Reading a nanobody interface on bacterial thioredoxin

The target is thioredoxin from bacteria, a small protein best known for reducing disulfide bonds in other proteins. The binder is a nanobody, a single antibody domain that meets its target mainly through three loops, CDR1 to CDR3. Everything here, structures and outcomes alike, was computed, not measured in a laboratory.

Target sequence: MVQLTRENFDEEVTEAVGRVLVDFWGPGCGPCRVMESVLEAVAARHPEVKVAQLDVAEHPDIAWAFRIVSVPTLLLFRDGVPVGEIVGAVPASRVEKLLAAA

Starting nanobody: EVQLVESGGGLVQAGGSLRLSCAASGFTVSSGSTYWYRQAPGKEREWVAAINRKGRTTYADSVKGRFTISRDNSKNTVYLQMNSLKPEDTAVYYCNVFLEASNGRYESYWGQGTQVTVSS

The predicted pose of the binder on its target:
Amino acid sequence: MVQLTRENFDEEVTEAVGRVLVDFWGPGCGPCRVMESVLEAVAARHPEVKVAQLDVAEHPDIAWAFRIVSVPTLLLFRDGVPVGEIVGAVPASRVEKLLAAA
Amino acid sequence: EVQLVESGGGLVQAGGSLRLSCAASGFTVSSGSTYWYRQAPGKEREWVAAINRKGRTTYADSVKGRFTISRDNSKNTVYLQMNSLKPEDTAVYYCNVFLEASNGRYESYWGQGTQVTVSS
Repeated sequence: MVQLTRENFDEEVTEAVGRVLVDFWGPGCGPCRVMESVLEAVAARHPEVKVAQLDVAEHPDIAWAFRIVSVPTLLLFRDGVPVGEIVGAVPASRVEKLLAAA
Repeated sequence: EVQLVESGGGLVQAGGSLRLSCAASGFTVSSGSTYWYRQAPGKEREWVAAINRKGRTTYADSVKGRFTISRDNSKNTVYLQMNSLKPEDTAVYYCNVFLEASNGRYESYWGQGTQVTVSS
């Protein structure tokens, strides 16, 4: 999975073509570890989708700019546009439904 | 001092056209991605159109072929040309810019919105 920073966020997300699924996570977050395992499984099934992570403790400015108020939160981007959101840890089937709707 | 100011809204008959402007001051609008959103009363805010730093444009399905987003860097302004307007396009339109600001932090700037009303 791609690790997002201030240096690569625009290149990897807002300027990317296609779908990018961004996991906003933070340290000390048990549900975030659950979502990481779910996202690894989803990424294996969907090689055409870029799966990326952003540590909200390291990059609170980016999290704030997308109005992320809790972790884990998934944002789905399509061609640089945030088009879908899931708040909280969810099973892979819910993430699959988000991807199918984009 | 950073500002985004939308203008160009108003009352128009169905089938008509309007051009919205999003004028930026205190930062360079082409340094970020610009999004147009709209929100009708009692509804959630929805994305309408986007233009990224490289000039690539993207549209919501409901407006494709009718709306065009563009950017004029010499005027530091992003436009939304809205043609073939329908009553369901009635909403407050907001412009939003996401960018790395001069202080090295990412910021999301929002305008105050401009009302578009399409009468049948």

Residue numbers simply count along each chain, so the nanobody's do not follow an antibody numbering scheme.

The site on thioredoxin mixes two characters. One part is greasy: Phe9, Ile62, Ala65 and Phe66 on helices, with Val81 and Pro82 on a strand. The other is charged, with acidic Glu7, Asp10, Glu11, Glu15, Asp61 and Asp79, plus basic Arg6 and Arg67. In the starting model, the nanobody's Phe98 sits among Phe9, Thr14, Ala65 and Phe66, its Arg53 pairs with Asp10 and Glu15, and its Tyr106 reaches Arg6, Asp10, Asp61 and Ile62. Each variant below was built on the best design so far, beginning with this one.

1. The first variant made two changes in CDR1, S33T and Y35M. It ranked lower than the starting design, which stayed the best design so far. Ser33 had only grazed the target's Thr14, while the side chain of Tyr35 had hydrogen-bonded to the backbone of Gly80 and rested against Val81 and Pro82. The model gave no reliable placement for either new residue. Methionine is greasy but cannot make tyrosine's hydroxyl hydrogen bond, which may have contributed, though two changes made together cannot be told apart.

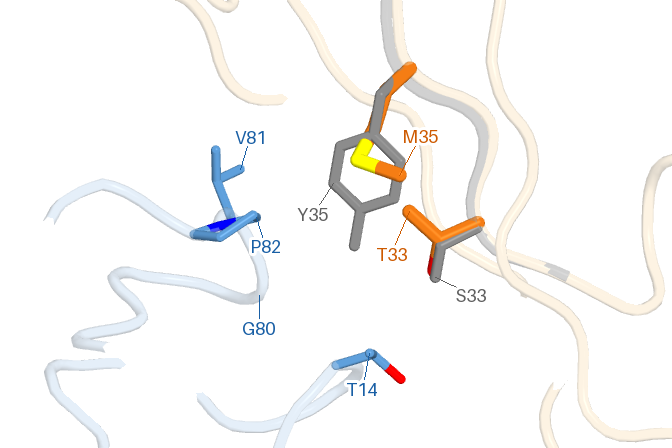
S33T and Y35M laid onto the earlier design's pose, near the target's Thr14, Gly80, Val81 and Pro82, with old side chains gray, new ones orange and target residues blue. Throughout, dashed lines are the polar contacts of just the one model drawn; some don't hold up in repeat predictions, and the text doesn't count them.

2. The next variant carried S108T, in CDR3. It scored about level with the best design so far and was not carried forward. Ser108 had touched the target's Ala65 and hydrogen-bonded to its backbone through the side chain. Thr108 kept the contact with Ala65 but not the hydrogen bond. Threonine is only slightly larger and greasier than serine, so the retained packing may have offset the lost bond.

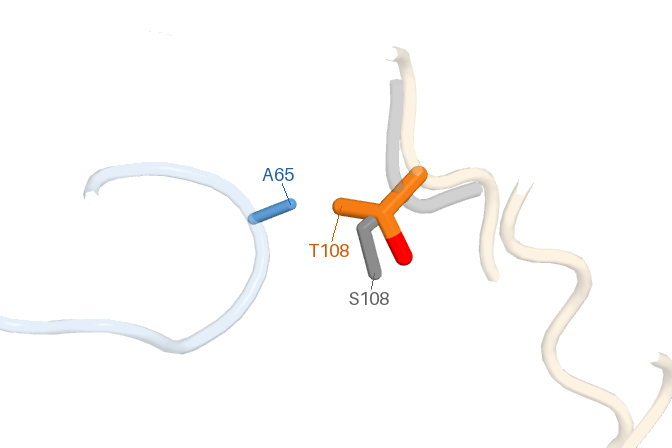
S108T beside the target's Ala65.

3. In CDR2, R53H replaced an arginine with a histidine. This variant was predicted to bind more weakly, and the best design so far was unchanged. Arg53 had lain against the target's Asp10 and formed salt bridges with both Asp10 and Glu15. His53 could not be placed with confidence. Histidine is shorter and often uncharged, so it is probably a poorer partner for two acids.

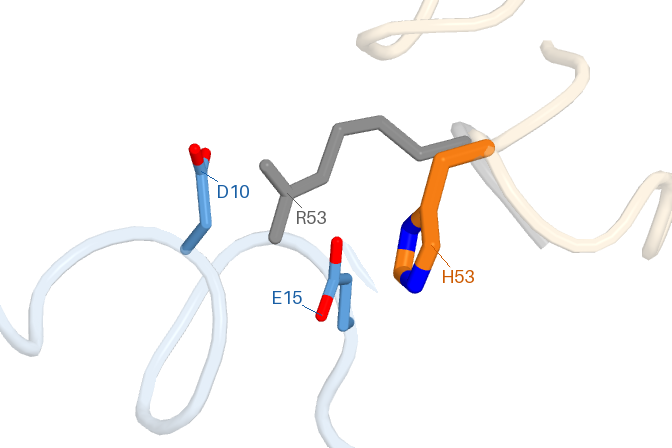
R53H laid onto the earlier design's pose, facing the target's Asp10 and Glu15.

4. Y106S, in CDR3, exchanged a large aromatic residue for a very small one. Predicted affinity decreased, and the change was dropped. Tyr106 had been a hub: its side chain packed on the target's Arg6, Asp10 and Ile62 and hydrogen-bonded to Asp10 and to the backbone of Arg6, while its own backbone bonded to Asp61. The model was unsure where Ser106 would sit. Serine is too small to fill the space of a tyrosine ring, which likely explains the drop.

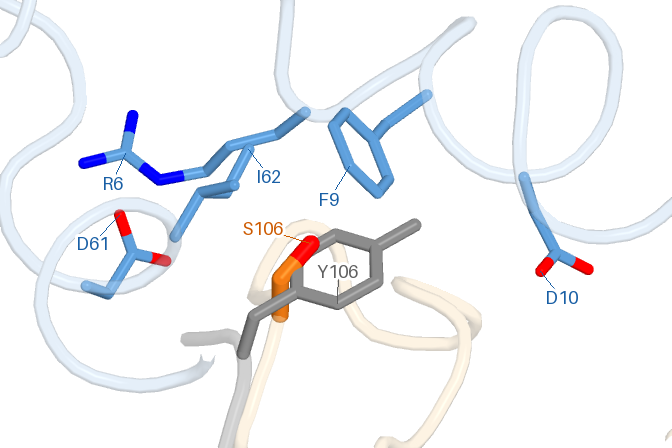
Y106S near the target's Arg6, Phe9, Asp10, Asp61 and Ile62.

5. Also in CDR3, G104N gave a side chain to a position that had none. The variant ranked level with the best design so far, which was kept. Gly104 had made only slight contact with the target's Arg6, and Asn104 made equally slight contact with Arg6 and Asp61. The new polar group apparently found no firm partner, which would fit the flat result.

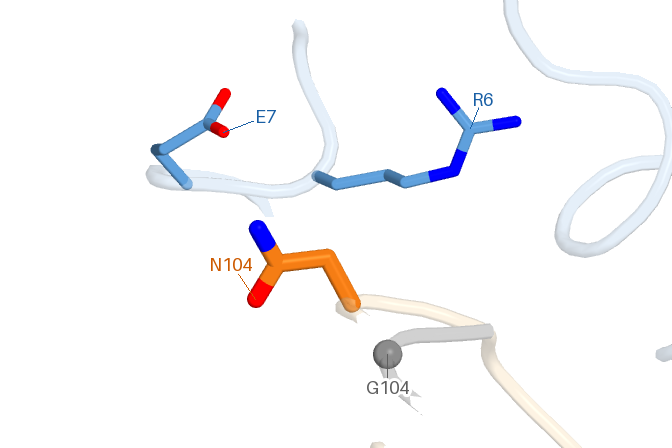
G104N near the target's Arg6 and Glu7.

6. R53E returned to position 53 in CDR2, this time reversing the charge. The variant scored below the best design so far and was set aside. The original arginine paired with the target's Asp10 and Glu15, whereas Glu53 had no dependable position in the model. A negative side chain facing two negative ones should be repelled, the likeliest reason for the loss.

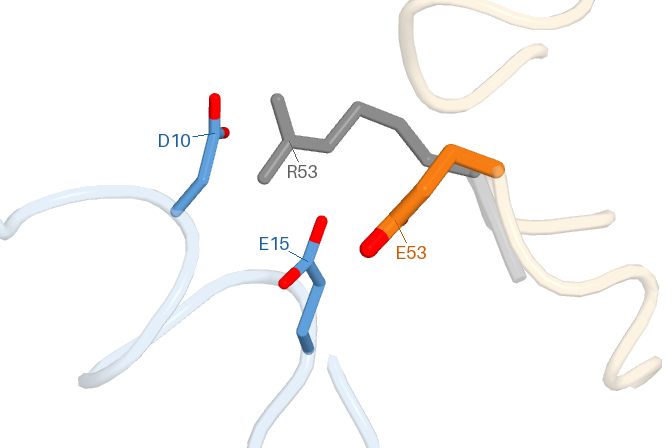
R53E laid onto the earlier design's pose, facing the target's Asp10 and Glu15.

7. S108R placed a long, charged side chain at position 108 in CDR3. The modelled interaction was essentially as strong as before, so the best design so far stood. Arg108 kept the packing on the target's Ala65 and added Phe66, but the serine's hydrogen bond to the backbone of Ala65 was gone. Elsewhere, the nanobody's Tyr35 lost its packing on Pro82 and its Thr58 lost its packing on Val81. The gain and the losses may roughly have cancelled.

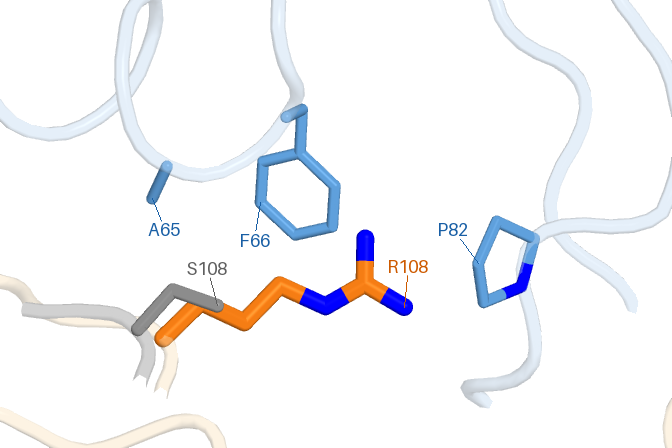
S108R near the target's Ala65, Phe66 and Pro82.

8. Two CDR3 changes came together here, F98Y and R105K. The variant ranked lower, and neither change was kept. Phe98 had packed on the target's Phe9, Thr14, Ala65 and Phe66; Arg105 had leaned on Asp61, with its positive charge uncomfortably near that of Arg6. Neither replacement was confidently placed. Tyrosine brings a polar hydroxyl to a mostly greasy pocket, which may be a cost, but the pair leaves the blame unassigned.

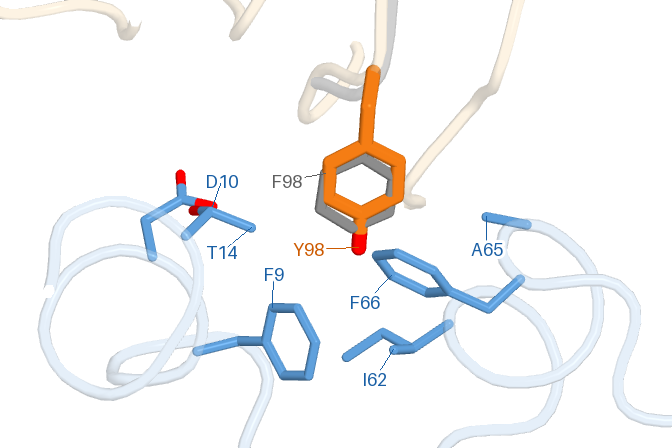
F98Y near the target's Phe9, Asp10, Thr14, Ile62, Ala65 and Phe66.

9. S33Y put a bulky aromatic residue at position 33 in CDR1. It was predicted to bind more weakly than the best design so far, which remained in place. Ser33 had only brushed the target's Thr14, and the model found no trustworthy position for Tyr33. Tyrosine is much larger than serine, so crowding is a plausible cause.

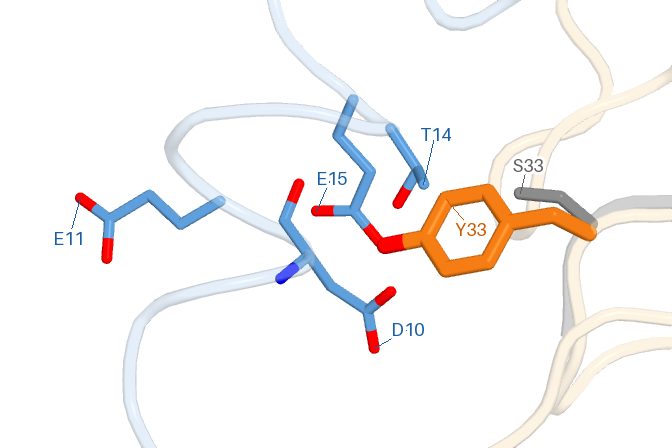
S33Y laid onto the earlier design's pose, near the target's Asp10, Glu11, Thr14 and Glu15.

10. A50V, in CDR2, enlarged a small greasy residue slightly. Even so, the modelled interaction got weaker, and alanine was retained. Ala50 had been only lightly in touch with the target's Val81, and Val50 was not placed reliably. Since both residues are greasy, the extra bulk is the likelier problem, though the contacts do not prove it.

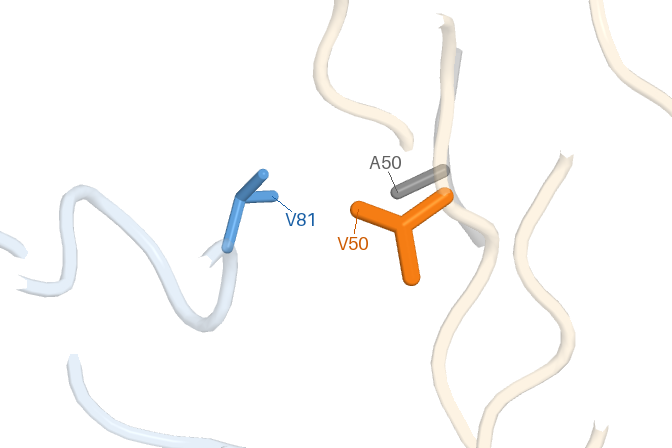
A50V near the target's Val81.

11. S108G removed the side chain at position 108 in CDR3. The variant scored below the best design so far and was not adopted. Ser108 had packed on the target's Ala65 and bonded to its backbone; Gly108 had no settled placement. Threonine and arginine had both lost that bond without a drop in rank, so the missing side-chain packing is the better guess.

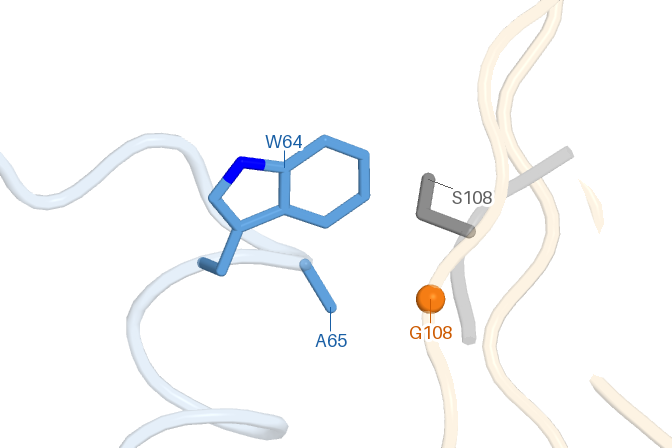
S108G near the target's Trp64 and Ala65.

12. S33T, in CDR1, was now tried by itself. It ranked higher than the starting design and became the best design so far. Thr33 made the same slight contact with the target's Thr14 as serine had. The visible gain lay elsewhere, where the nanobody's Arg56 formed a salt bridge with Asp79, and the contacts do not show how Thr33 would have caused it. The result also suggests that Y35M was what hurt the earlier pair.

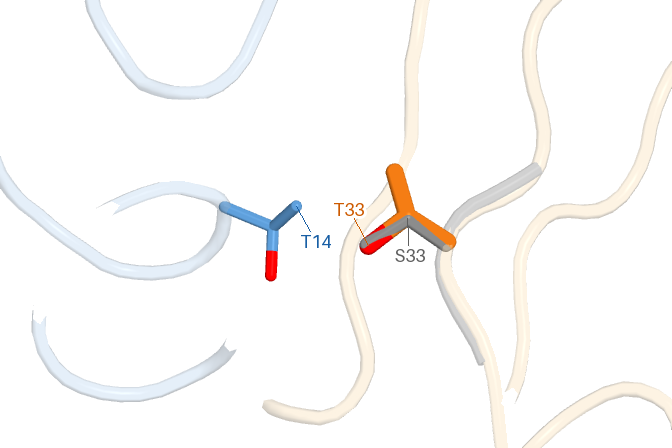
S33T near the target's Thr14.

13. Two neighbouring CDR3 changes, L99Y and E100R, were added to S33T. Predicted affinity increased by a large margin, and both joined the best design so far. Neither Leu99 nor Glu100 had held a steady contact with the target, and Tyr99 did not either. Arg100, however, packed on Arg6, hydrogen-bonded to its backbone and formed a salt bridge with Glu7. The nanobody's Tyr106 also gained packing on Phe9, while the Arg56 to Asp79 bridge disappeared. Swapping a negative charge for a positive one near Glu7 probably helped, but a share for Tyr99 cannot be excluded.

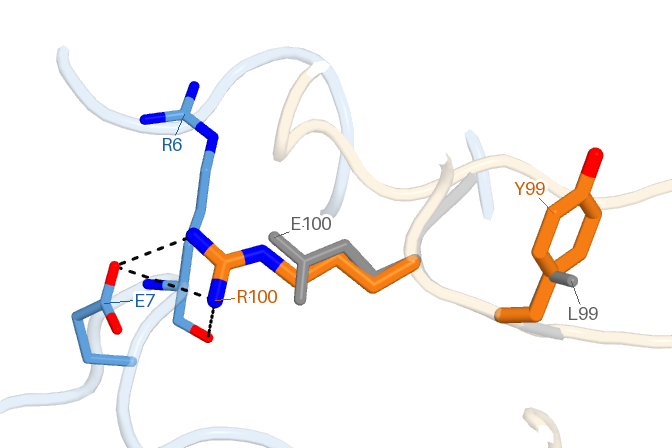
L99Y and E100R near the target's Arg6 and Glu7.

14. Y106N tested position 106 in CDR3 again, with a smaller polar residue. The variant fell far below the best design so far, and tyrosine stayed. Asn106 kept its backbone hydrogen bond to the target's Asp61 and some packing on Ile62. Contacts with Arg6, Phe9 and Asp10 were lost, including the side-chain hydrogen bonds. Asparagine is polar but has no aromatic ring, so it probably cannot cover so broad a surface.

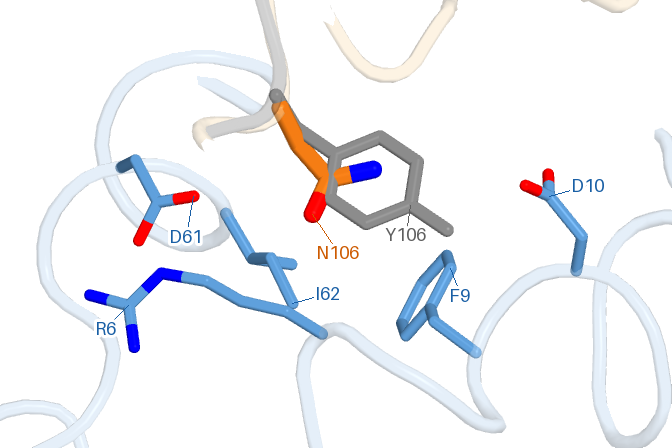
Y106N near the target's Arg6, Phe9, Asp10, Asp61 and Ile62.

15. N52R introduced another arginine, in CDR2. This variant was predicted to bind more tightly and became the best design so far. Asn52 had only skimmed the target's Thr14 and Glu15. Arg52 packed on Glu15 and Asp79 and hydrogen-bonded to the backbone of Thr14, Ala16 and Asp79. There were trade-offs: Arg53 exchanged its salt bridge with Glu15 for a hydrogen bond from its own backbone, Arg56 lost its bond to the backbone of Ala16, and Tyr106 lost its bond to Asp10. A long, positive side chain suits this acidic edge, which may be why the balance was favorable.

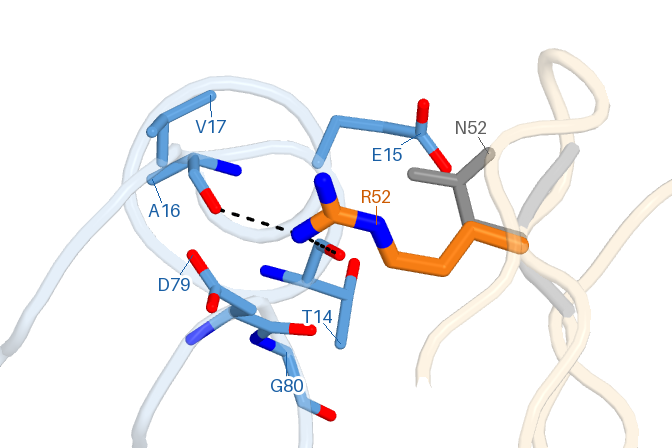
N52R near the target's Thr14, Glu15, Ala16, Val17, Asp79 and Gly80.

16. R100F replaced the arginine at position 100 in CDR3 with a phenylalanine. The variant ranked lower, so Arg100 was kept. Phe100 still packed on the target's Arg6, but the hydrogen bond to that residue's backbone and the salt bridge with Glu7 were gone. Phenylalanine has neither charge nor hydrogen-bonding groups in its side chain, which probably accounts for the decline.

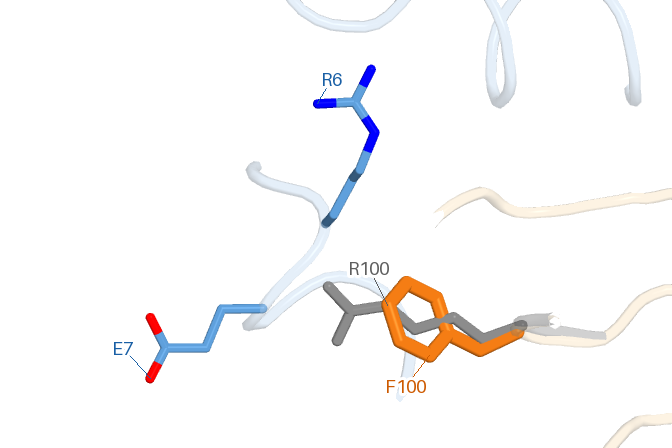
R100F near the target's Arg6 and Glu7.

The overall best was therefore the variant with N52R, which carries S33T, N52R, L99Y and E100R. It ranked far above the starting design, and its modelled interface is a confident one.

Final nanobody: EVQLVESGGGLVQAGGSLRLSCAASGFTVSSGTTYWYRQAPGKEREWVAAIRRKGRTTYADSVKGRFTISRDNSKNTVYLQMNSLKPEDTAVYYCNVFYRASNGRYESYWGQGTQVTVSS

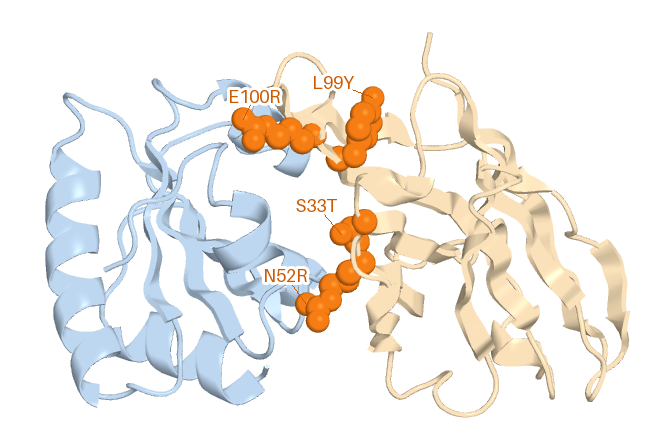
The whole final complex, with the target in pale blue, the nanobody in pale orange and the side chains that differ from the start as orange spheres.

What does this site want from a binder? The predictions favor positive side chains in front of its acids. Arg53 faces Asp10 and Glu15, and neither histidine nor glutamate replaced it well. Arg52 serves the edge formed by Glu15 and Asp79, and Arg100 reaches Glu7 while bonding to the backbone of Arg6. The losing R100F supports keeping arginine there, though the large gain came when L99Y and E100R arrived together.

The predictions also favor a large aromatic residue with a hydroxyl at position 106, since serine and asparagine both ranked lower. Phe98 fills the greasy pocket in the final model, and Tyr35 combines packing on Val81 and Pro82 with a hydrogen bond to Gly80. Both look worth keeping, but each was changed only alongside another residue, so the evidence is less direct.

Small positions call for restraint. At 33, threonine was favored and tyrosine was not; at 50, even valine ranked lower than alanine. Position 108 accepted serine, threonine or arginine, but not the bare glycine. What to avoid, then, is negative charge facing the acids, small residues in place of Tyr106, and added bulk where the fit is already close.